Antibody Fv variants against an Actinomycetes N-acetyltransferase

The target is an N-acetyltransferase from Actinomycetes: MADTPQDTAGDGHVEVVDNPAERFYELRVDGEPAGVLVYESAGSRRVITHTVIQRGFQGRGLSGRLVRAALDDLRARHHTVTSYCEVVDRFIEAHPEYADLIDPEQPGAGHKGR

The starting Fv, numbered sequentially along each chain: VH: QVQLQESGPGLVKPSETLSLTCTVSGFSVKNEMWHWVRQAPGKGLEWLGVILNNLWSDYNTPFTSRLTISVDTSKNQFSLKLSSVTAADTAVYYCARDSHGALLHWGQGTLVTVSS VL: EIVLTQSPDFQSVTPKEKVTITCRASQSISRRLHWYQQKPDQSPKLLIKHASTLVSGIPSRFSGSGSGTDFTLTINSLEAEDAATYYCQQSYSNPQTFGQGTKLEIK

Computed backbone of the complex, before any changes:
């Protein structure tokens, strides 16, 4: 249960919060829901399936902020990640410091032998 | 085991609204992506759209003005409404569950005929 | 919109032989390509996900390969029950799209 409030000029107040009951991380901008990162739980492993940003909020780098906050929280909670999400895969490729979160036995569709 | 079943009228008049419901059993409709796909007689598969809760949806380009997909969590169902139908909308309609991008679970399909 | 072009449209094949069906995407879709089998009056059935991963319960004679723009579904020893129409589908970007289908008949 970690919040990583991020605030940037011109984009409003961005907050990402884990909602385990609904199985997603939710990104809000000035309190308005703007995106989700959906997951399934498999013991200590989290299977990330989708990352979406609502149309009115696209083009502001919010998907990257959502993914970063979710991965930081998962690391803090000692979870590993299986990724079936292209957004997460591209993020990790661009930010290799997150690659150690990928579960070595169950990496998902986008992680073949790296 | 996850099961999906389409239901709704098999005959719809031109210019009216086609309305279908997919009933989901063995799995919660919440926080999953749900698709509608159709197939005109003797033709290929055509993706109509997808929904995640009543939060986010996306529709195939020709349908953006007349298609609505929605979720009813209390009934564990999701639905399709396609307005202003013509004979070109005659097809078998399938609901499907997204599983990591692939469509793993499909309903049996329901034929909808648009005819006077 | 990403166009998926299958080849061939139709093929009449002999049992026990190897069959290859191709799917070409109009742009790179990474490995977000899935294969379905559809028999008459039935729903599509997922065979292969993410280009090459065989779905649980699907016979091992089916395999898939490819990445980027060029993908192949292979049936290594065709059986009579494999007579069906086969579709590829991409989930890389919306709108999601299907290939036009490949109909296989058994001689």
């Amino acid at each position: 249960m970690a919040d990583t409030p991020q605030d940037t000029a011109g984009d409003g107040h961005v907050e990402v919060v884990d909602n385990p009951a609904e199985r997603f991380y939710e990104l809000r901008v000035d309190g308005e829901p703007a995106g989700v990162l959906v997951y399934e739980s498999a013991g200590s492993r989290r299977v990330i399936t989708h990352t979406v940003i609502q149309r009115g909020f696209q083009g502001r780098g919010l998907s990257g902020r959502l993914v970063r906050a979710a991965l930081d929280d998962l690391r803090a909670r000692h979870h590993t990640v299986t990724s079936y999400c292209e957004v997460v895969d591209r993020f990790i490729e661009a930010h290799p410091e997150y690659a150690d979160l990928i579960d070595p036995e169950q990496p998902g569709a986008g992680h073949k032998g790296r | 085991q996850v099961q999906l079943q389409e239901s709704g009228p098999g005959l719809v008049k031109p210019s009216e609204t086609l309305s279908l419901t997919c009933t989901v059993s063995g799995f919660s409709v919440k926080n999953e992506m749900w698709h509608w796909v159709r197939q005109a007689p003797g033709k290929g598969l055509e993706w109509l759209g997808v929904i995640l809760n009543n939060l986010w949806s996306d529709y195939n380009t020709p349908f953006t003005s007349r298609l609505t997909i929605s979720v009813d969590t209390s009934k564990n169902q999701f639905s399709l409404k396609l307005s202003s139908v013509t004979a070109a909308d005659t097809a078998v309609y399938y609901c499907a569950r997204d599983s990591h991008g692939a469509l793993l679970h499909w309903g049996q399909g329901t034929l909808v005929t648009v005819s006077s | 919109e990403i166009v998926l072009t299958q080849s061939p449209d139709f093929q009449s094949v002999t049992p026990k032989e190897k069959v290859t069906i191709t799917c070409r995407a109009s742009q790179s879709i990474s490995r977000r390509l899935h294969w379905y089998q559809q028999k008459p009056d039935q729903s599509p059935k997922l065979l292969i996900k993410h280009a090459s991963t065989l779905v649980s319960g699907i016979p091992s004679r089916f395999s898939g390969s490819g990445s980027g723009t060029d993908f192949t579904l292979t049936i290594n020893s065709l059986e009579a029950e494999d007579a069906a129409t086969y579709y590829c589908q991409q989930s890389y970007s919306n709108p999601q799209t299907f290939g036009q289908g490949t109909k296989l008949e058994i001689k």

Every structure and outcome here is computed, and none comes from measurement.

Problem: With the starting Fv as the baseline, what follows from glutamate in place of VH Asn53 (CDR-H2) and tryptophan in place of VL Arg32 (CDR-L1)?

Solution: Computed binding is about the same, so the baseline stays. Neither residue at VH 53 makes a lasting target contact. VL Arg32 forms a salt bridge with target Asp89, hydrogen-bonds to the Tyr84 backbone and lies against Glu86. Tryptophan instead covers target Tyr84, Cys85, Glu86 and Ala109, which may compensate for the lost polar bonds.

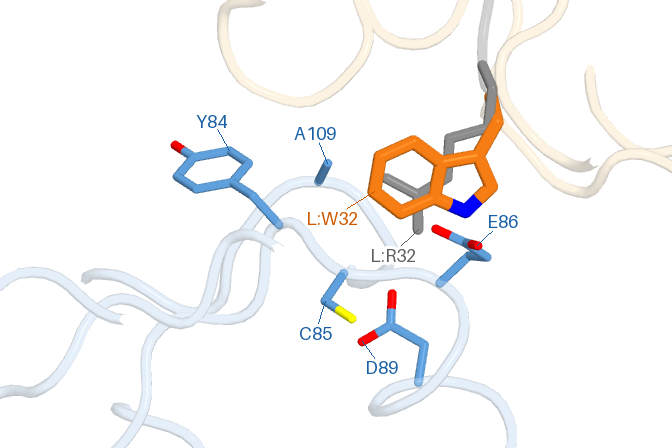
Tryptophan (orange) in place of VL Arg32 (gray), with target Tyr84, Glu86 and Asp89 in blue. Only one of the repeated predictions is pictured each time, with dashes for its possible hydrogen bonds; some don't hold up in repeat predictions, and the text doesn't count them.

Problem: How does arginine in place of VH His100, in CDR-H3, fare?

Solution: It comes out level in the prediction and is not kept. Histidine rests against target Thr49 and Tyr84. Arginine retains Tyr84 and trades Thr49 for a salt bridge with target Glu40, apparently an even exchange.

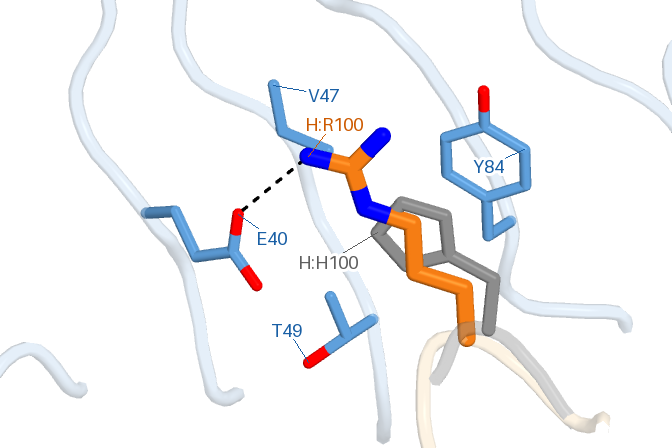
Arginine in place of VH His100, with target Glu40, Thr49 and Tyr84.

Problem: What happens in CDR-H1 with histidine in place of VH Lys30 and tryptophan in place of VH Asn31?

Solution: This candidate is predicted to bind worse and is dropped. The baseline holds target Glu22 through the lysine's salt bridge and the asparagine's hydrogen bond to its backbone. Histidine only grazes that loop residue, and tryptophan leans on it. Bulk seems a poor substitute for polar bonds here, though neither edit can be blamed alone.

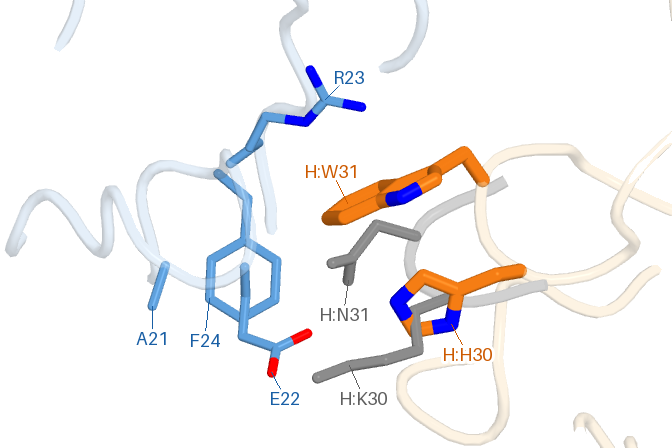
Histidine in place of VH Lys30 and tryptophan in place of VH Asn31, with target Glu22 and Arg23.

Problem: What does phenylalanine in place of VH Met33, in CDR-H1, do?

Solution: It is predicted to be harmless but no help, and the baseline stands. Methionine touches target His50, while the ring also reaches Val38 and Val52 on the strands. Hydrogen bonds appear from VH Asp98 to target His50 and from VH His100 to target Glu40. The contacts leave the lack of gain unexplained.

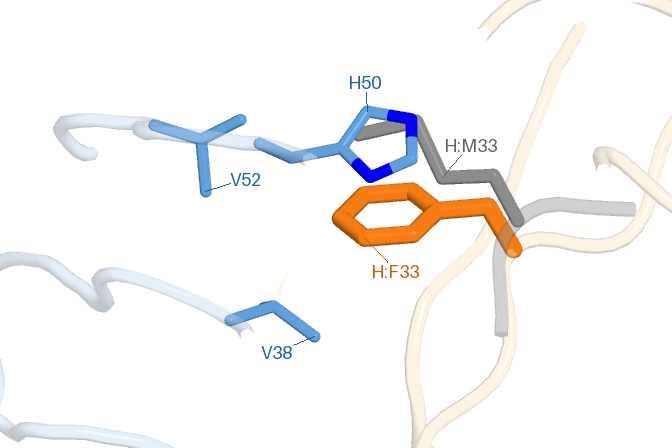
Phenylalanine in place of VH Met33, with target Val38, His50 and Val52.

Problem: How does isoleucine in place of VH Leu55 (CDR-H2) combine with arginine in place of VH His100?

Solution: Predicted binding hardly moves, and neither edit is kept. Leucine meets target Val36 and Gln54, but isoleucine meets only Gln54. Arginine again exchanges target Thr49 for the Glu40 salt bridge.

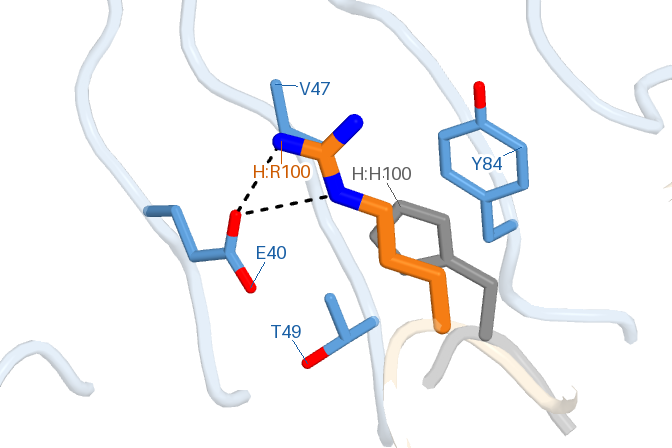
Arginine in place of VH His100, with target Glu40, Val47, Thr49 and Tyr84.

Problem: What about tryptophan in place of VH His100?

Solution: Computed binding goes down, so histidine stays. Tryptophan keeps the contacts with target Thr49 and Tyr84 and adds Val47, so lost packing is no explanation. Possibly a bulky, largely nonpolar ring sits poorly near target Glu40.

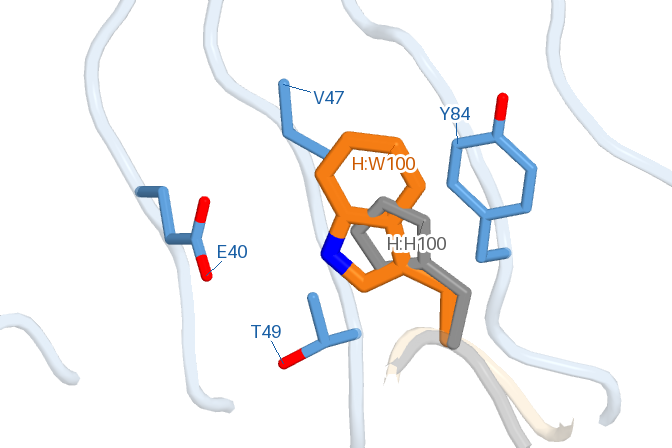
Tryptophan in place of VH His100, with target Glu40, Val47, Thr49 and Tyr84.

Problem: What is the effect of tryptophan in place of VH Leu52, in CDR-H2?

Solution: The prediction is essentially unchanged, as is the baseline. Leucine touches target Val52, whereas tryptophan lies on Val36 and Val38. One hydrophobic contact seems to serve as well as the other.

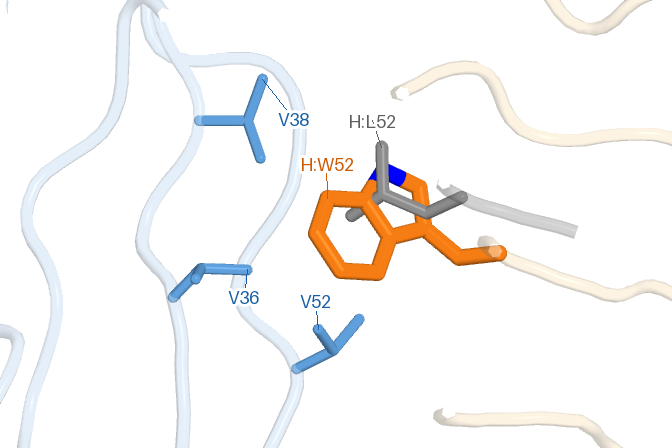
Tryptophan in place of VH Leu52, with target Val36, Val38 and Val52.

Problem: How does phenylalanine in place of VL His50, in CDR-L2, compare?

Solution: The edit is predicted to be neutral and is left out. Both rings sit against target loop residues Tyr84 and Ala109, and phenylalanine's added contact with Gly110 brings no evident benefit.

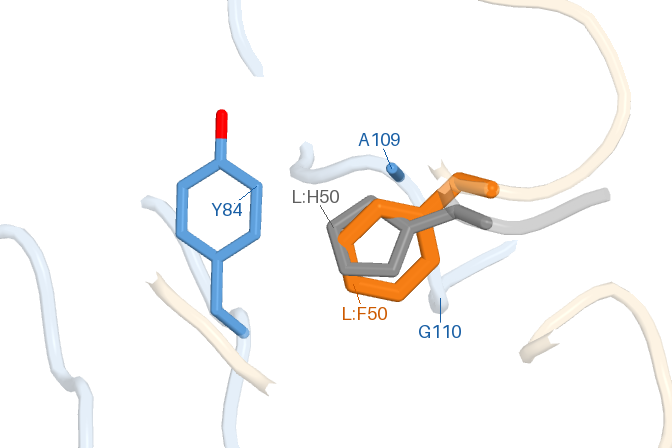
Phenylalanine in place of VL His50, with target Tyr84, Ala109 and Gly110.

Problem: What results from aspartate in place of VH Asn31 and tyrosine in place of VH Trp56 (CDR-H2)?

Solution: The pair is predicted to destabilize the complex greatly and is rejected. Aspartate gives up the hydrogen bond to the target Glu22 backbone for a salt bridge with Arg23. Tyrosine keeps tryptophan's contact with target Val52 and adds Ile53. However, the Fv shifts: VH Asp58 pairs with target Arg55, while VH Lys30, VH His100 and VL His50 lose target Glu22, Thr49 and Ala109, respectively. That displacement may explain the loss, and either edit could be responsible.

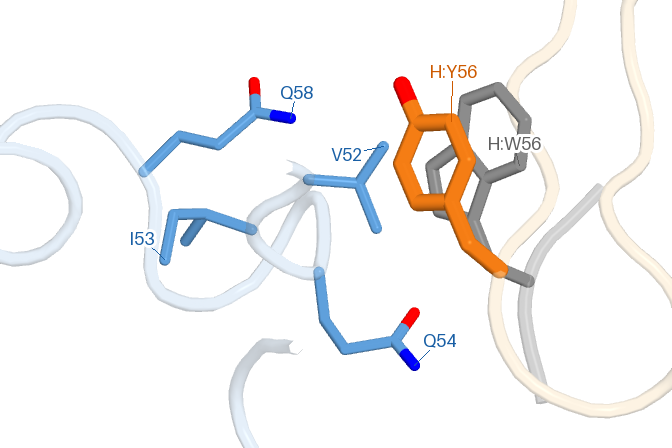
Tyrosine in place of VH Trp56, with target Val52 and Ile53.

Problem: What does arginine in place of VH Gly101, in CDR-H3, do?

Solution: Computed binding goes up sharply, and this candidate becomes the baseline. Glycine makes no consistent contact, but arginine lies along target Tyr84 and forms a salt bridge with helix residue Glu86. Its length and positive charge probably suit this aromatic, acidic patch. Next door, VH His100 exchanges target Thr49 for a hydrogen bond to Glu40.

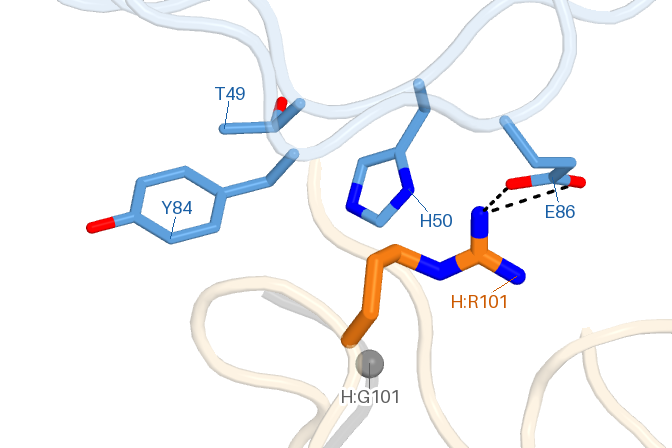
Arginine in place of VH Gly101, with target Tyr84 and Glu86.

Problem: How do glutamate in place of VH Trp56 and phenylalanine in place of VH His100 fare together?

Solution: They come out far behind in the prediction and are discarded. In the baseline, tryptophan covers target Val52, while histidine bonds to Glu40 and touches Tyr84. The candidate cannot be placed reliably on the target, so its contacts are unknown. A charge beside valine and the loss of a hydrogen-bond donor are both plausible causes.

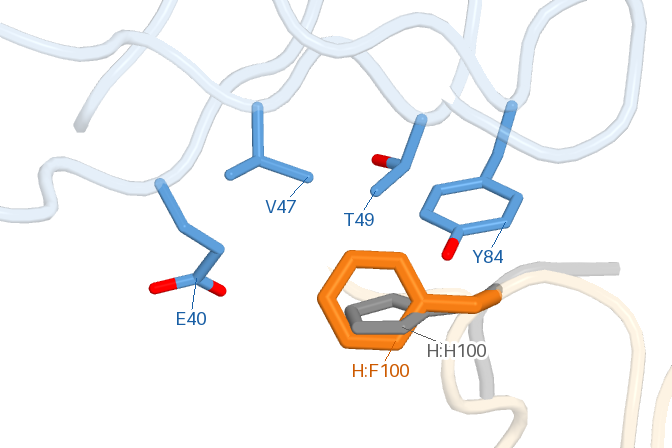
Phenylalanine in place of VH His100, with target Glu40 and Tyr84.

Problem: What happens with isoleucine in place of VL His50?

Solution: Computed binding holds steady, and histidine remains. Isoleucine touches the same target residues, Tyr84 and Ala109, suggesting that this position needs no ring.

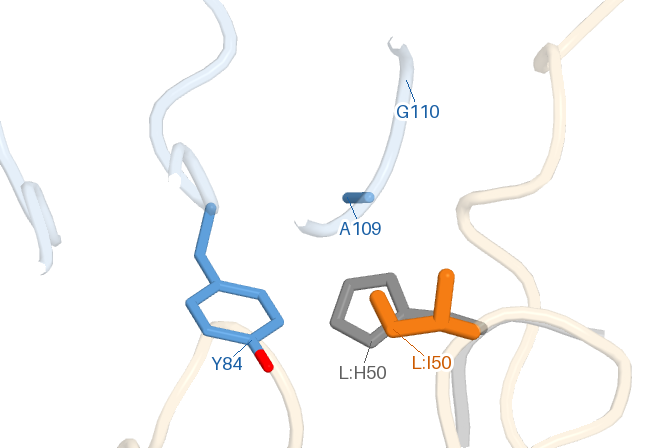
Isoleucine in place of VL His50, with target Tyr84 and Ala109.

Problem: What follows from asparagine in place of VL Arg32?

Solution: The edit is predicted to be harmful and is set aside. Arginine's contacts with target Tyr84, Glu86 and Asp89 vanish, and asparagine merely brushes Ala109. It is probably too short to offer the compensating surface that tryptophan does.

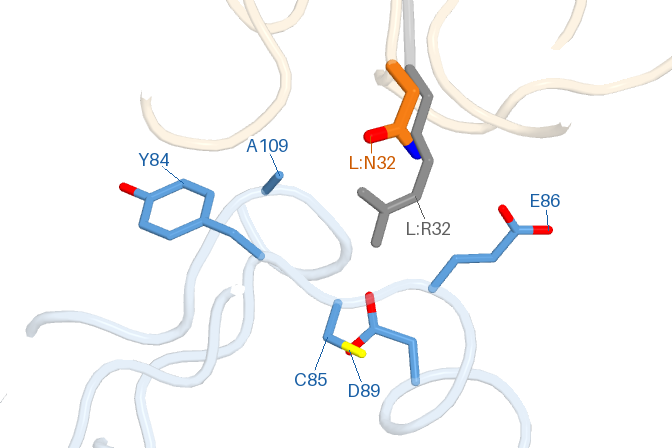
Asparagine in place of VL Arg32, with target Tyr84, Glu86, Asp89 and Ala109.

Problem: How does phenylalanine in place of VH Met33 combine with arginine in place of VH His100?

Solution: This candidate is predicted to bind better, and both edits join the baseline. Phenylalanine extends methionine's contact with target His50 to Val38 and Val52. Arginine turns the hydrogen bond with target Glu40 into a salt bridge, keeps Tyr84 and adds Val47. VH Asp98 and VH Arg101 now engage target His50, and the latter also bonds to the Thr49 backbone, although VH Asn31 releases the target Glu22 backbone. Each edit alone is neutral in the starting Fv, so the gain may depend on their pairing, on VH Arg101, or on both.

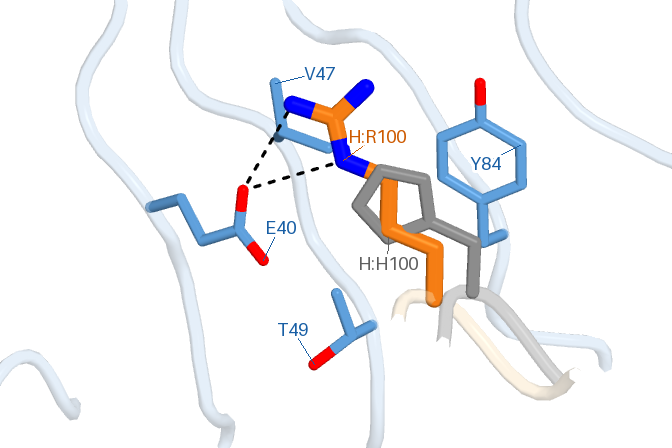
Arginine in place of VH His100, with target Glu40, Val47 and Tyr84.

Problem: What is the effect of tyrosine in place of VL Arg32?

Solution: It is predicted to stabilize the complex and is kept. A hydrogen bond to target Asp89 replaces the salt bridge. Tyrosine also nestles against target Tyr84, Cys85 and Ala109, and bonds to the backbone at Cys85 and Glu86 instead of Tyr84. Nearby, VL Arg31 gains hydrogen bonds to the backbone of target Gly108 and Ala109, while VL His50 leaves Ala109. Tyrosine seems to unite tryptophan's packing with arginine's polar reach.

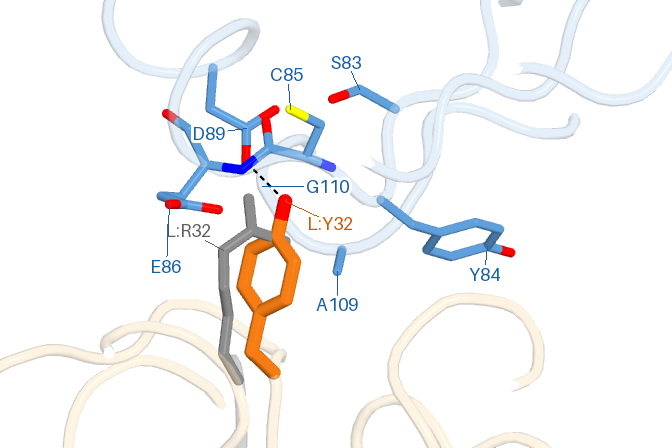
Tyrosine in place of VL Arg32, with target Tyr84, Cys85, Glu86, Asp89 and Ala109.

The best design overall, predicted to bind far better than the start, carries VH Phe33, VH Arg100, VH Arg101 and VL Tyr32: VH: QVQLQESGPGLVKPSETLSLTCTVSGFSVKNEFWHWVRQAPGKGLEWLGVILNNLWSDYNTPFTSRLTISVDTSKNQFSLKLSSVTAADTAVYYCARDSRRALLHWGQGTLVTVSS VL: EIVLTQSPDFQSVTPKEKVTITCRASQSISRYLHWYQQKPDQSPKLLIKHASTLVSGIPSRFSGSGSGTDFTLTINSLEAEDAATYYCQQSYSNPQTFGQGTKLEIK

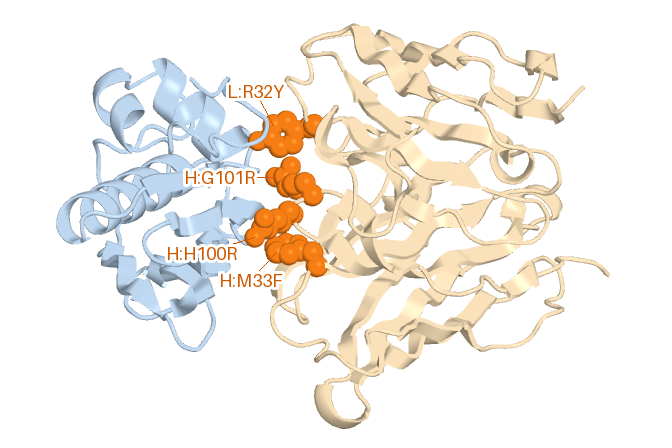
The whole final complex, with the target pale blue, the Fv pale orange and the edited side chains as orange spheres.

The predictions favor long, positive side chains in CDR-H3, most clearly VH Arg101 against target Tyr84 and Glu86. Alongside it, they favor VH Arg100 at target Glu40 together with aromatic VH Phe33 over target Val38, His50 and Val52. At VL 32 they prefer a ring that can also hydrogen-bond to target Asp89. They support keeping polar VH Lys30 and VH Asn31 at target Glu22, and VH Trp56 on target Val52, though that evidence comes only from paired edits. VH 52, 53 and 55 and VL 50 tolerate the substitutions tried. The predictions disfavor tryptophan at VH 100, a short side chain such as asparagine at VL 32, and the combinations that put an acid at VH 31 or VH 56.